The target is a DivIVA domain-containing protein from Microbacterium.

Target sequence: MTGSGGLTAAEVAGARIPVRRLGSRYDIADVDRFLNECRATLEAWERARATATGLSAGDVATTSFGSPRGFTPGYDADAVDDLLDRIVVRLRELAG

Starting nanobody, numbered sequentially along its chain: EVQLVESGGGLVQAGGSLRLSCVASGITKPFGLQAWYRQPPGNERDWVATILKSSTIYADSVKGRFTVSRDNAKNTLYLQMNSLEPEDTATYYCWDSRNEIWGQGTLVTVSS

The two are predicted to dock like this:
Amino acid sequence: MTGSGGLTAAEVAGARIPVRRLGSRYDIADVDRFLNECRATLEAWERARATATGLSAGDVATTSFGSPRGFTPGYDADAVDDLLDRIVVRLRELAG
Amino acid sequence: EVQLVESGGGLVQAGGSLRLSCVASGITKPFGLQAWYRQPPGNERDWVATILKSSTIYADSVKGRFTVSRDNAKNTLYLQMNSLEPEDTATYYCWDSRNEIWGQGTLVTVSS
């Protein structure tokens, strides 16, 4: 039985993460690079039922990003952390 | 200045339990993504567990035996370790992703 789908590769690709110049935030390039890997992993599961050649939930759980200094723009840290949590949940469901 | 201080380590018999604490000081916000790692003697540091906003994730070697939790009011991360095995002997470190900082570690020795 299939329920509603979980987080999709398209949703990760289309995520709009707030950009901040102050407060807790992550380096945009670091986050974009990692989220692209997450998207590719989810896409592989969606298309071919990948065996585990992409990222695991553990890989997401151990990632870290740089923090911009001064007024350099970065992605809102809470929003990124929320998205990572959703990705972890989805990867666990797929490996399950 | 942000500091993480682990405590609760010690000598314990195989099959026993310990609870580790990681107290954060100098932090003005609650924990975000936080983790426990361990470094067995003579080996590289291994990931143990991570606590996210709504999820906890464990390394296969500790799943079912260890539980990570957090008390935001005390700025404290916990690791409950049950059914300890000699292979769990290591220095245990806590880590905070937002500050990119490690604690100094607490030694756990599990005797057979």
């Amino acid at each position: 039985m299939t329920g509603s789908g979980g987080l999709t590769a398209a949703e990760v690709a289309g995520a709009r993460i707030p950009v901040r110049r102050l407060g807790s935030r992550y380096d945009i390039a670091d986050v974009d690079r990692f989220l692209n890997e997450c998207r590719a992993t989810l896409e592989a599961w969606e298309r071919a039922r990948a065996t585990a050649t992409g990222l695991s939930a553990g890989d997401v759980a151990t990632t870290s990003f740089g923090s911009p200094r001064g007024f350099t723009p970065g992605y809102d840290a809470d929003a990124v952390d929320d998205l990572l949590d959703r990705i972890v949940v989805r990867l666990r469901e797929l490996a399950g | 200045e942000v500091q993480l201080v682990e405590s609760g380590g010690g000598l314990v018999q195989a099959g026993g339990s310990l609870r580790l604490s990681c107290v954060a000081s100098g932090i003005t916000k609650p924990f975000g993504l936080q983790a426990w790692y361990r470094q067995p003697p003579g080996n590289e540091r291994d990931w143990v567990a991570t606590i996210l906003k709504s999820s906890t994730i464990y390394a296969d070697s500790v799943k079912g035996r260890f539980t990570v939790s957090r008390d935001n009011a005390k700025n404290t991360l916990y690791l409950q370790m049950n059914s300890l095995e000699p292979e769990d002997t290591a220095t245990y470190y806590c880590w905070d992703s937002r500050n990119e900082i490690w604690g100094q570690g607490t030694l756990v020795t599990v005797s057979s």

Every structure and binding outcome here is a computed prediction, not a lab measurement.

## Round 1: Lys53Arg

What is the expected affinity change when the binder takes Lys53Arg in its CDR2 loop?

Prediction: A large decrease. In the starting design, Lys53 rests against the target's Asp82 and forms a salt bridge with it. Arginine keeps the positive charge, yet the variant has no reliable predicted binding mode, so charge alone seems insufficient here. The starting design remains the parent, the best so far and the base for the next mutation.

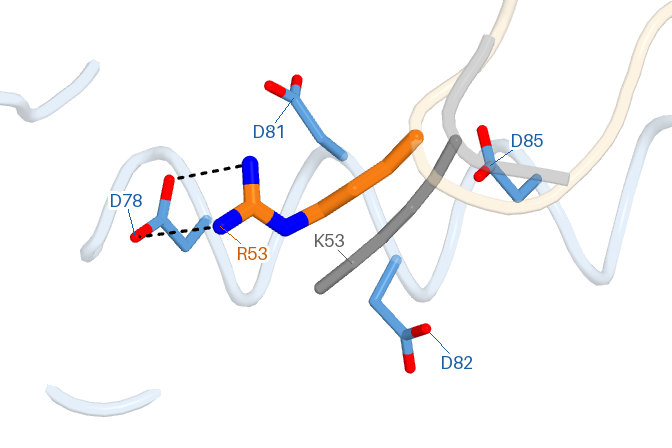
Lys53Arg, with the old side chain in gray, the new one in orange, and target residues Asp78, Asp81, Asp82 and Asp85 in blue. Only one of the repeated predictions is pictured each time, with dashes for its possible hydrogen bonds; a bond that most other predictions lack is treated as absent in the text.

## Round 2: Arg98Trp

Does Arg98Trp, in CDR3, damage the interface between binder and target?

Prediction: Yes, binding likely suffers badly. Arg98 lies against the target's Ala77 and forms salt bridges with Asp78 and Asp81. With tryptophan, the binder cannot be placed with confidence. A bulky, neutral ring is probably a poor partner for this acidic stretch of helix.

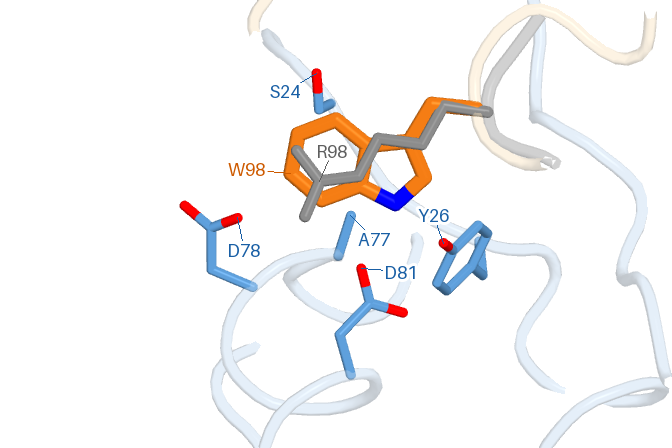
Arg98Trp laid onto the parent's pose, near target residues Ala77, Asp78 and Asp81.

## Round 3: Ser97His

What does Ser97His, also in CDR3, do to the binder's affinity for the target?

Prediction: Raises it greatly. Ser97 only grazes the target's Tyr26. Histidine reaches further, hydrogen bonding to Tyr26 and the backbone of Thr63 while nestling against Tyr26, Ser64 and Phe65. Its ring offers both a flat surface and polar nitrogens, which plausibly suits these target loops.

Elsewhere, the binder's Glu100 gains contact with target Gly66, and its Ile57 loses contact with target Arg92. This variant becomes the parent.

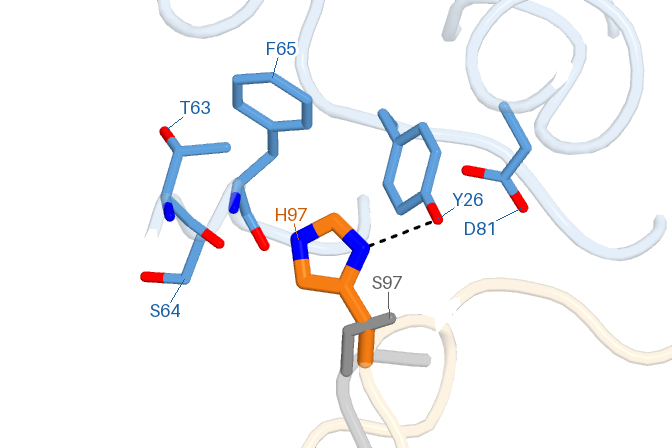
Ser97His with target residues Tyr26, Thr63, Ser64 and Phe65.

## Round 4: Gly32Asp

What affinity change should we expect from Gly32Asp in the binder's CDR1?

Prediction: A steep drop. Gly32 sits just within reach of the target's Asp81, and the aspartate variant yields no trustworthy complex. Repulsion between the two acids could be responsible, though the loop may simply need glycine's small size or flexibility.

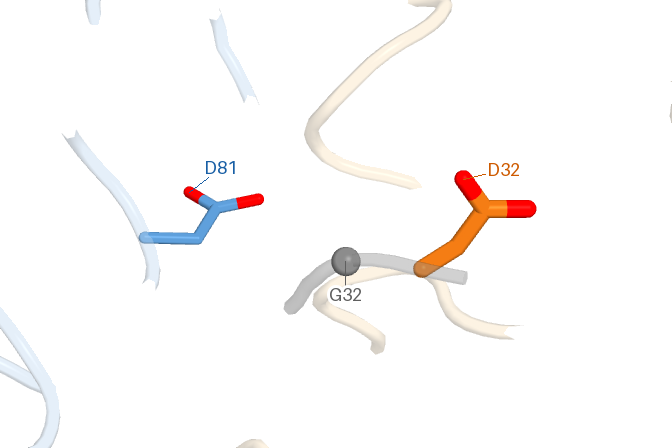
Gly32Asp overlaid on the parent's pose, beside target Asp81.

## Round 5: Ser55Ala

Does the CDR2 mutation Ser55Ala harm the interface?

Prediction: No, binding likely holds. In the current parent, Ser55 only brushes the target's Asp85, Val88, Val89 and Arg92. Alanine hydrogen bonds to Asp85 through its backbone, which requires no hydroxyl, and the binder's Leu52 picks up contact with target Val88. The serine hydroxyl looks dispensable, but with no clear gain the parent keeps it.

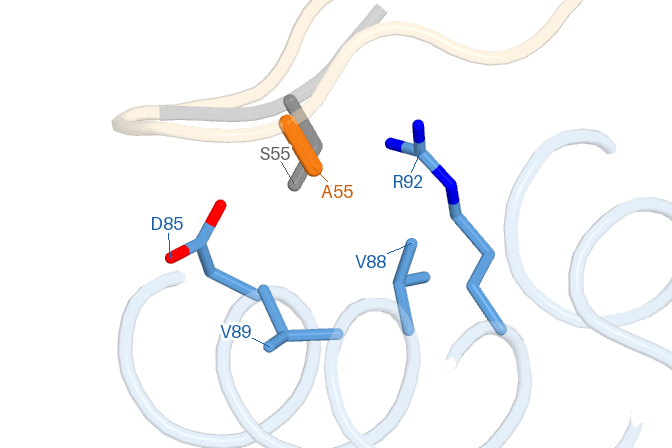
Ser55Ala with target residues Asp85, Val88, Val89 and Arg92.

## Round 6: Pro30Leu

What does Pro30Leu in CDR1 do to affinity?

Prediction: Lowers it sharply. Pro30 makes only glancing contact with the target's Asp78, yet replacing it leaves the binder without a convincing position on the target. The contacts don't explain this. Proline's rigid ring may be helping to hold the loop in shape.

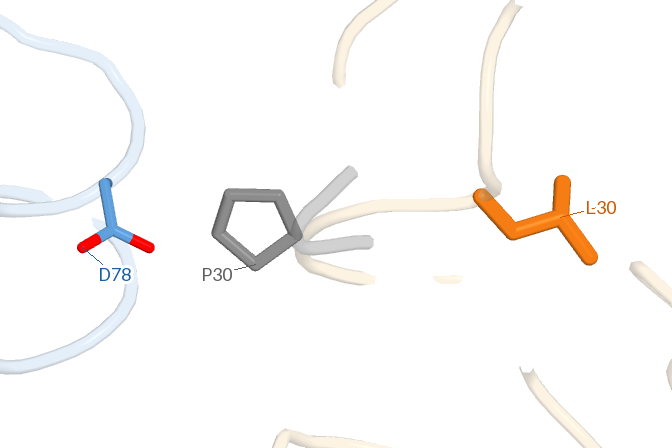
Pro30Leu superimposed on the parent's pose, near target Asp78.

## Round 7: His97Trp

What is the expected affinity change for the binder's His97Trp variant?

Prediction: A large decrease. His97 hydrogen bonds to the target's Tyr26 and Thr63 backbone and fits against Ser64 and Phe65. No dependable complex emerges with tryptophan, whose double ring probably cannot reproduce that combination of fit and bonding.

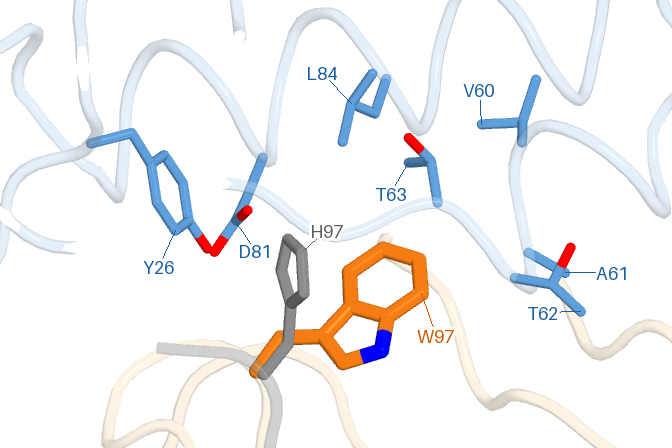
His97Trp laid onto the parent's pose, among target residues including Tyr26, Val60, Thr63 and Asp81.

## Round 8: Lys53Gln

Is the interface damaged by Lys53Gln in CDR2?

Prediction: Yes, binding likely suffers a great deal. Lysine's packing and salt bridge with the target's Asp82 give way to faint contacts between glutamine and target Asp78 and Asp82. Losing the charge may contribute, but arginine also fares badly, so lysine's slim, flexible shape may matter as well.

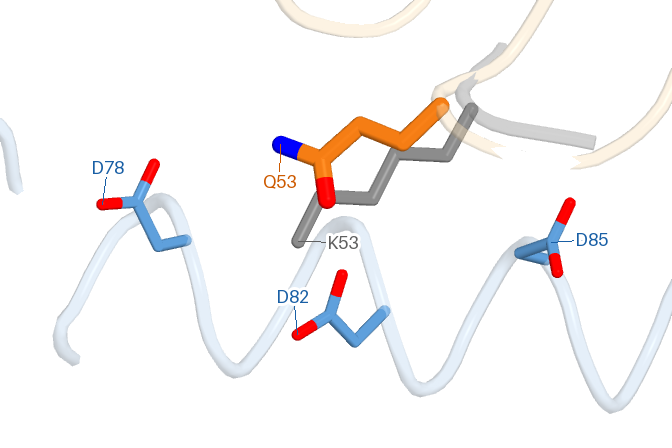
Lys53Gln with target residues Asp78, Asp82 and Asp85.

## Round 9: Gly32Pro

How does Gly32Pro in CDR1 affect the binder's affinity?

Prediction: Lowers it greatly. Glycine skims the target's Asp81, while the proline variant cannot be docked reliably. Since neutral proline and acidic aspartate both do poorly, a need for space or backbone freedom is a better shared explanation than charge repulsion.

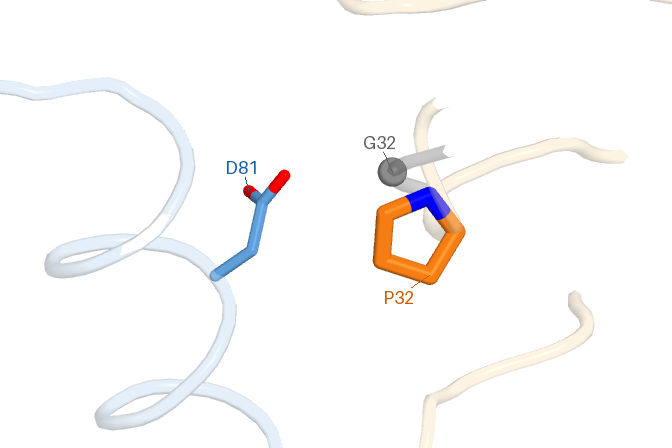
Gly32Pro overlaid on the parent's pose, next to target Asp81.

## Round 10: Arg98Thr

What change in affinity is expected from Arg98Thr in CDR3?

Prediction: A large loss. In this parent, Arg98 forms salt bridges with the target's Asp78 and Asp81, leans on Ala77 and Asp78, and hydrogen bonds through its backbone to Ser67. The threonine variant's placement is uncertain. Short and neutral, threonine presumably lacks both the reach and the charge to engage those aspartates.

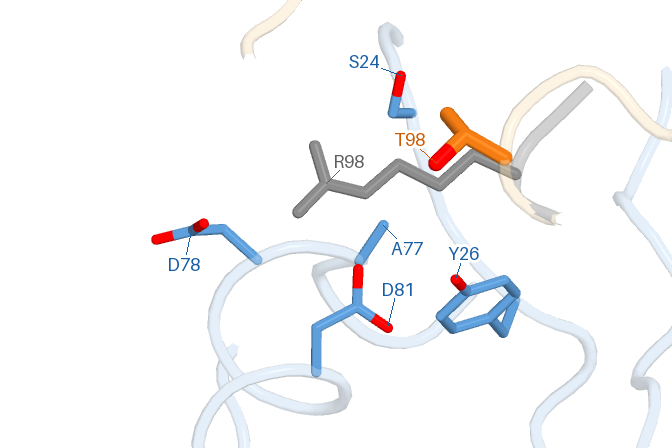
Arg98Thr superimposed on the parent's pose, near target residues Ala77, Asp78 and Asp81.

## Round 11: His97Phe

Does His97Phe in CDR3 weaken the interface?

Prediction: Yes, binding likely suffers severely. Phenylalanine is fairly close to histidine in size and keeps a flat ring, but that ring cannot hydrogen bond to the target's Tyr26 or Thr63 backbone. No credible binding mode results, suggesting that an aromatic surface alone is not enough.

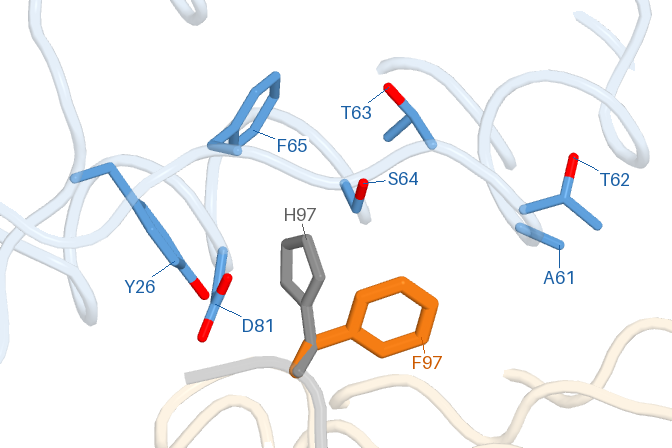
His97Phe laid onto the parent's pose, with target residues including Tyr26, Thr63, Ser64 and Phe65.

## Round 12: Thr50Tyr

What does Thr50Tyr in CDR2 do to affinity for the target?

Prediction: Lowers it steeply. Thr50 sits against the target's Ala61 and hydrogen bonds to its backbone. Tyrosine also has a hydroxyl, but carries it at the far end of a large ring, and the variant finds no convincing fit. There is probably too little room so close to the target helix.

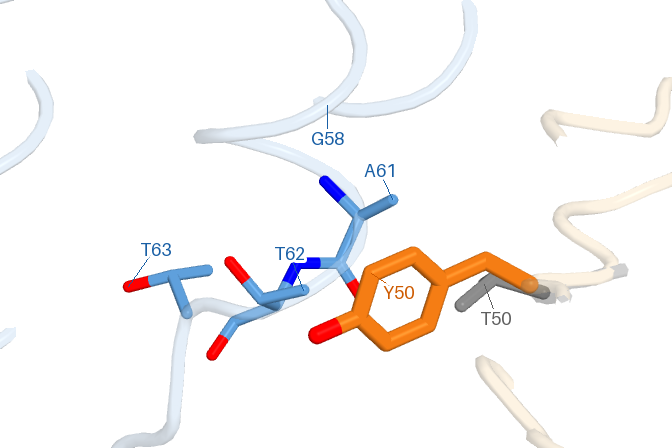
Thr50Tyr overlaid on the parent's pose, beside target residues Gly58, Ala61, Thr62 and Thr63.

## Round 13: His97Val

What is the expected affinity change with His97Val in CDR3?

Prediction: A large decrease. Valine has neither the ring that histidine lays against the target's Tyr26, Ser64 and Phe65 nor its hydrogen bonding nitrogens, and the modelled complex is unreliable. Hydrophobic replacements both small and large now point to a preference for histidine's particular shape and polarity.

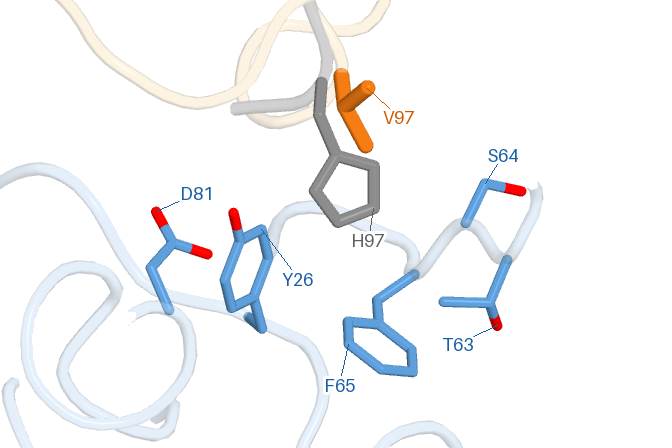
His97Val superimposed on the parent's pose, with target residues Tyr26, Thr63, Ser64 and Phe65.

## Round 14: Ile57Arg

Would Ile57Arg in CDR2 damage the interface?

Prediction: Yes, binding likely suffers heavily. Ile57 covers a hydrophobic patch formed by the target's Ala57, Ala61 and Val88. With arginine, no well-defined complex is predicted. A long, charged side chain probably suits that patch poorly, and the target's nearby Arg92 may repel it.

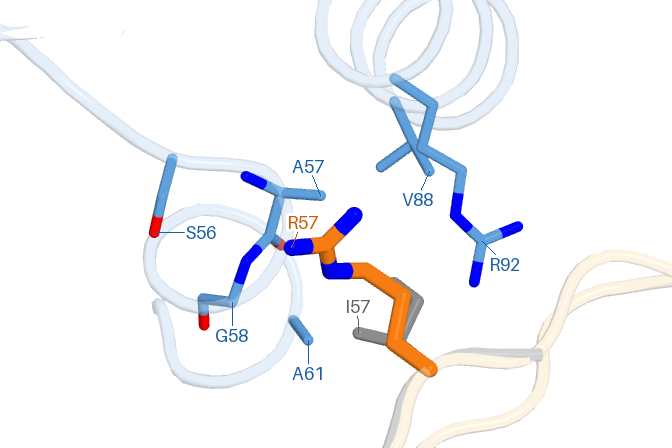
Ile57Arg laid onto the parent's pose, near target residues Ala57, Ala61, Val88 and Arg92.

## Round 15: Leu33Arg

What does Leu33Arg in CDR1 do to the binder's affinity?

Prediction: Raises it. Leu33 hardly reaches the target's Val60, Ala61 and Asp81. Arginine hydrogen bonds to the backbone of target Val60 and Thr63 and lies against Thr63, apparently putting an underused position to work.

The binder's Ser55 also gains contact with target Val88. In exchange, binder Leu52 loses contact with target Leu84, Lys53 loses its salt bridge to target Asp82, and His97 loses its hydrogen bond to target Tyr26. The balance is favorable, and Leu33Arg/Ser97His becomes the parent.

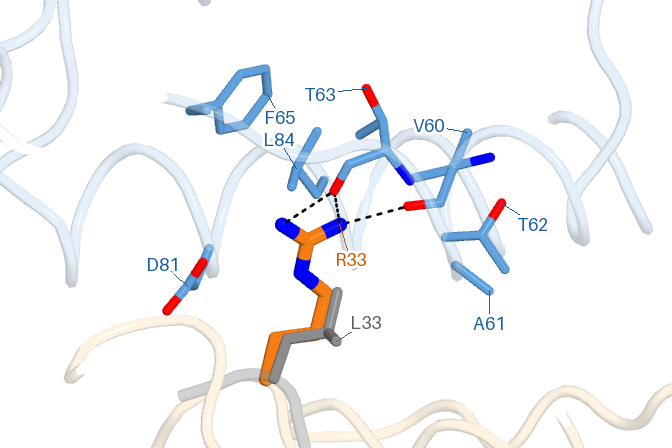
Leu33Arg with target residues including Val60, Ala61, Thr63 and Asp81.

## Round 16: Arg33Met

What affinity change is expected from Arg33Met at the same binder position?

Prediction: None to speak of. Methionine gives up arginine's hydrogen bonds to the target's Val60 and Thr63 and settles against Ala61. Meanwhile, binder Leu52 regains target Leu84, His97 bonds to the backbone of target Thr63, and the Arg98 backbone bonds to target Ser67, although Ser55 loses target Val88.

These shifts may offset one another, and they suggest that a long, flexible side chain matters more than charge here. The parent keeps Arg33.

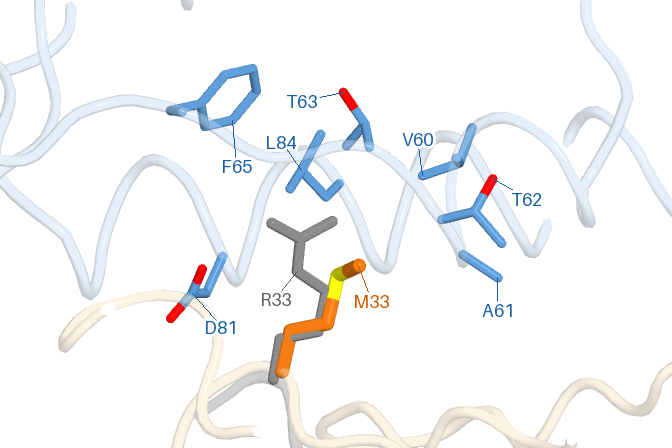
Arg33Met with target residues including Val60, Ala61, Thr63 and Leu84.

## Round 17: Arg98Lys

Does Arg98Lys in CDR3 harm the interface?

Prediction: No, it likely benefits binding. Lysine keeps arginine's salt bridge to the target's Asp78 and its packing against Ser24 and Asp78, while letting go of Ala77 and Asp81.

The binder's Arg33 now contacts target Asp81 and hydrogen bonds to Tyr26 and the Ala61 backbone, dropping its bond to Val60. Binder Trp47, in the framework, loses contact with target Gly58 and Ala61. The gain may come from lysine preserving the charge while leaving Arg33 room to rearrange. Leu33Arg/Ser97His/Arg98Lys becomes the parent.

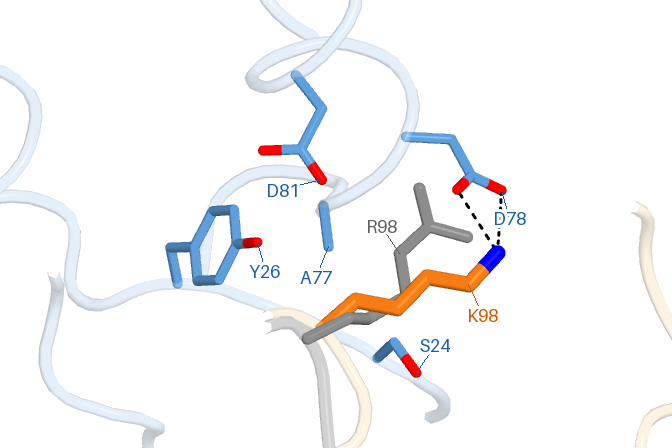
Arg98Lys with target residues Ser24, Tyr26, Ala77, Asp78 and Asp81.

## Round 18: Lys98Leu

What does Lys98Leu do to the binder's affinity?

Prediction: Lowers it. Leucine still touches the target's Ser24 and adds Ala77, but lysine's packing and salt bridge with Asp78 are gone. Together with the tryptophan and threonine results, this suggests that the position needs a positive charge. Lys98 stays.

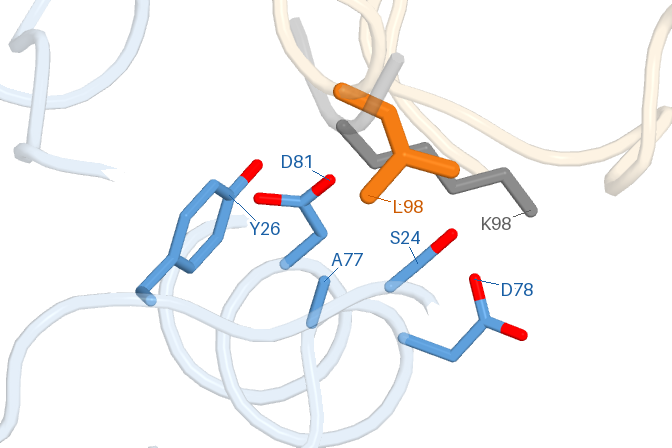
Lys98Leu with target residues including Ser24, Ala77 and Asp78.

## Round 19: Thr50Pro

What is the expected affinity change for Thr50Pro in CDR2?

Prediction: A decrease. Threonine rests on the target's Ala61, and proline touches both Ala61 and Thr62. The binder's Trp47, Leu52 and His97 gain contacts with target Gly58, Ala61 and Thr62, respectively, but its Ile57 stops packing against target Ala61 and its Lys98 against target Asp78.

Proline may distort the local backbone and shift the binder enough to outweigh the new contacts. The parent keeps Thr50.

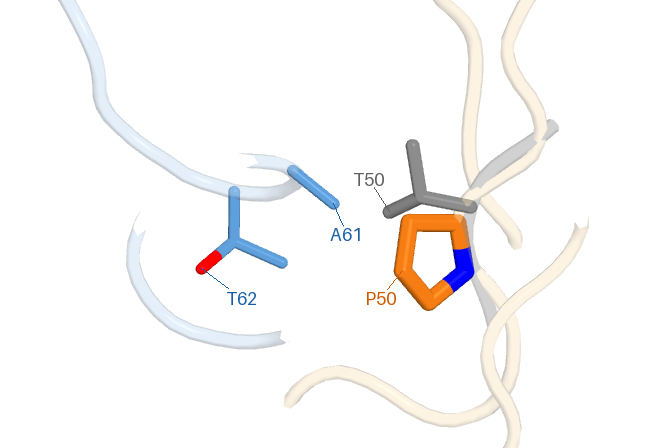
Thr50Pro with target residues Ala61 and Thr62.

## The best design

The best design is Leu33Arg/Ser97His/Arg98Lys. It is predicted to bind far better than the starting nanobody, and its interface is modelled with confidence.

Final sequence: EVQLVESGGGLVQAGGSLRLSCVASGITKPFGRQAWYRQPPGNERDWVATILKSSTIYADSVKGRFTVSRDNAKNTLYLQMNSLEPEDTATYYCWDHKNEIWGQGTLVTVSS

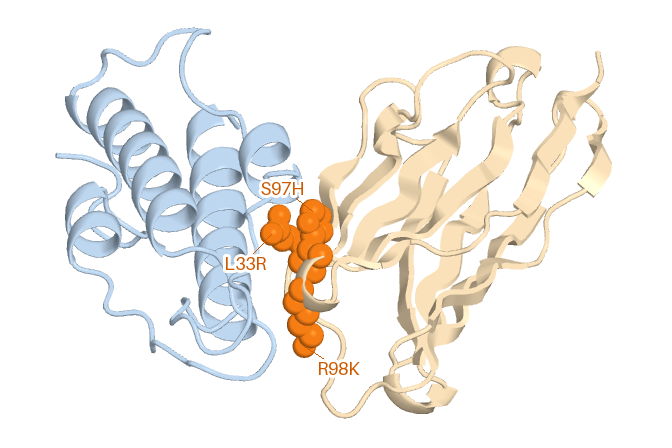
The whole final complex, with the target in pale blue, the binder in pale orange and the Leu33Arg/Ser97His/Arg98Lys side chains as orange spheres.

## What this target wants from a binder

The predictions favor positive charge facing the target's acidic helix. In the final complex, binder Lys29 and Lys98 form salt bridges with target Asp78, and binder Arg33 forms one with target Asp81. Lysine beats arginine at position 98, at least alongside Arg33. Position 33 seems to need reach above all: arginine extends to the target's Tyr26 and the backbone of Ala61 and Thr63, but methionine does about as well when tried alongside Arg98.

CDR2 carries much of the rest. Its Ser54 and Ser55 hydrogen bond to target Asp85, though alanine is tolerated at 55, and its Thr56 backbone bonds to target Arg92. Hydrophobic side chains supply the packing, with binder Leu52 on target Leu84 and Asp85, and binder Ile57 on target Ala57, Ala61, Val88 and Arg92. The binder's compact Thr50 sits on target Ala61. Outside CDR2, its Trp47 rests on target Thr62 and its Glu100 hydrogen bonds to target Ser67.

The predictions also strongly favor histidine at binder position 97 and lysine at 53 over every alternative tried. Both preferences come from earlier parents, and neither residue is among the main contacts of the final complex, so their original bonds may not be the whole explanation.

The binder changes to avoid, according to the predictions, are neutral residues at 98, hydrophobic replacements at 97, arginine at 57, a bulky ring or proline at 50, and disturbing Pro30 or Gly32, which appear to matter despite scarcely meeting the target.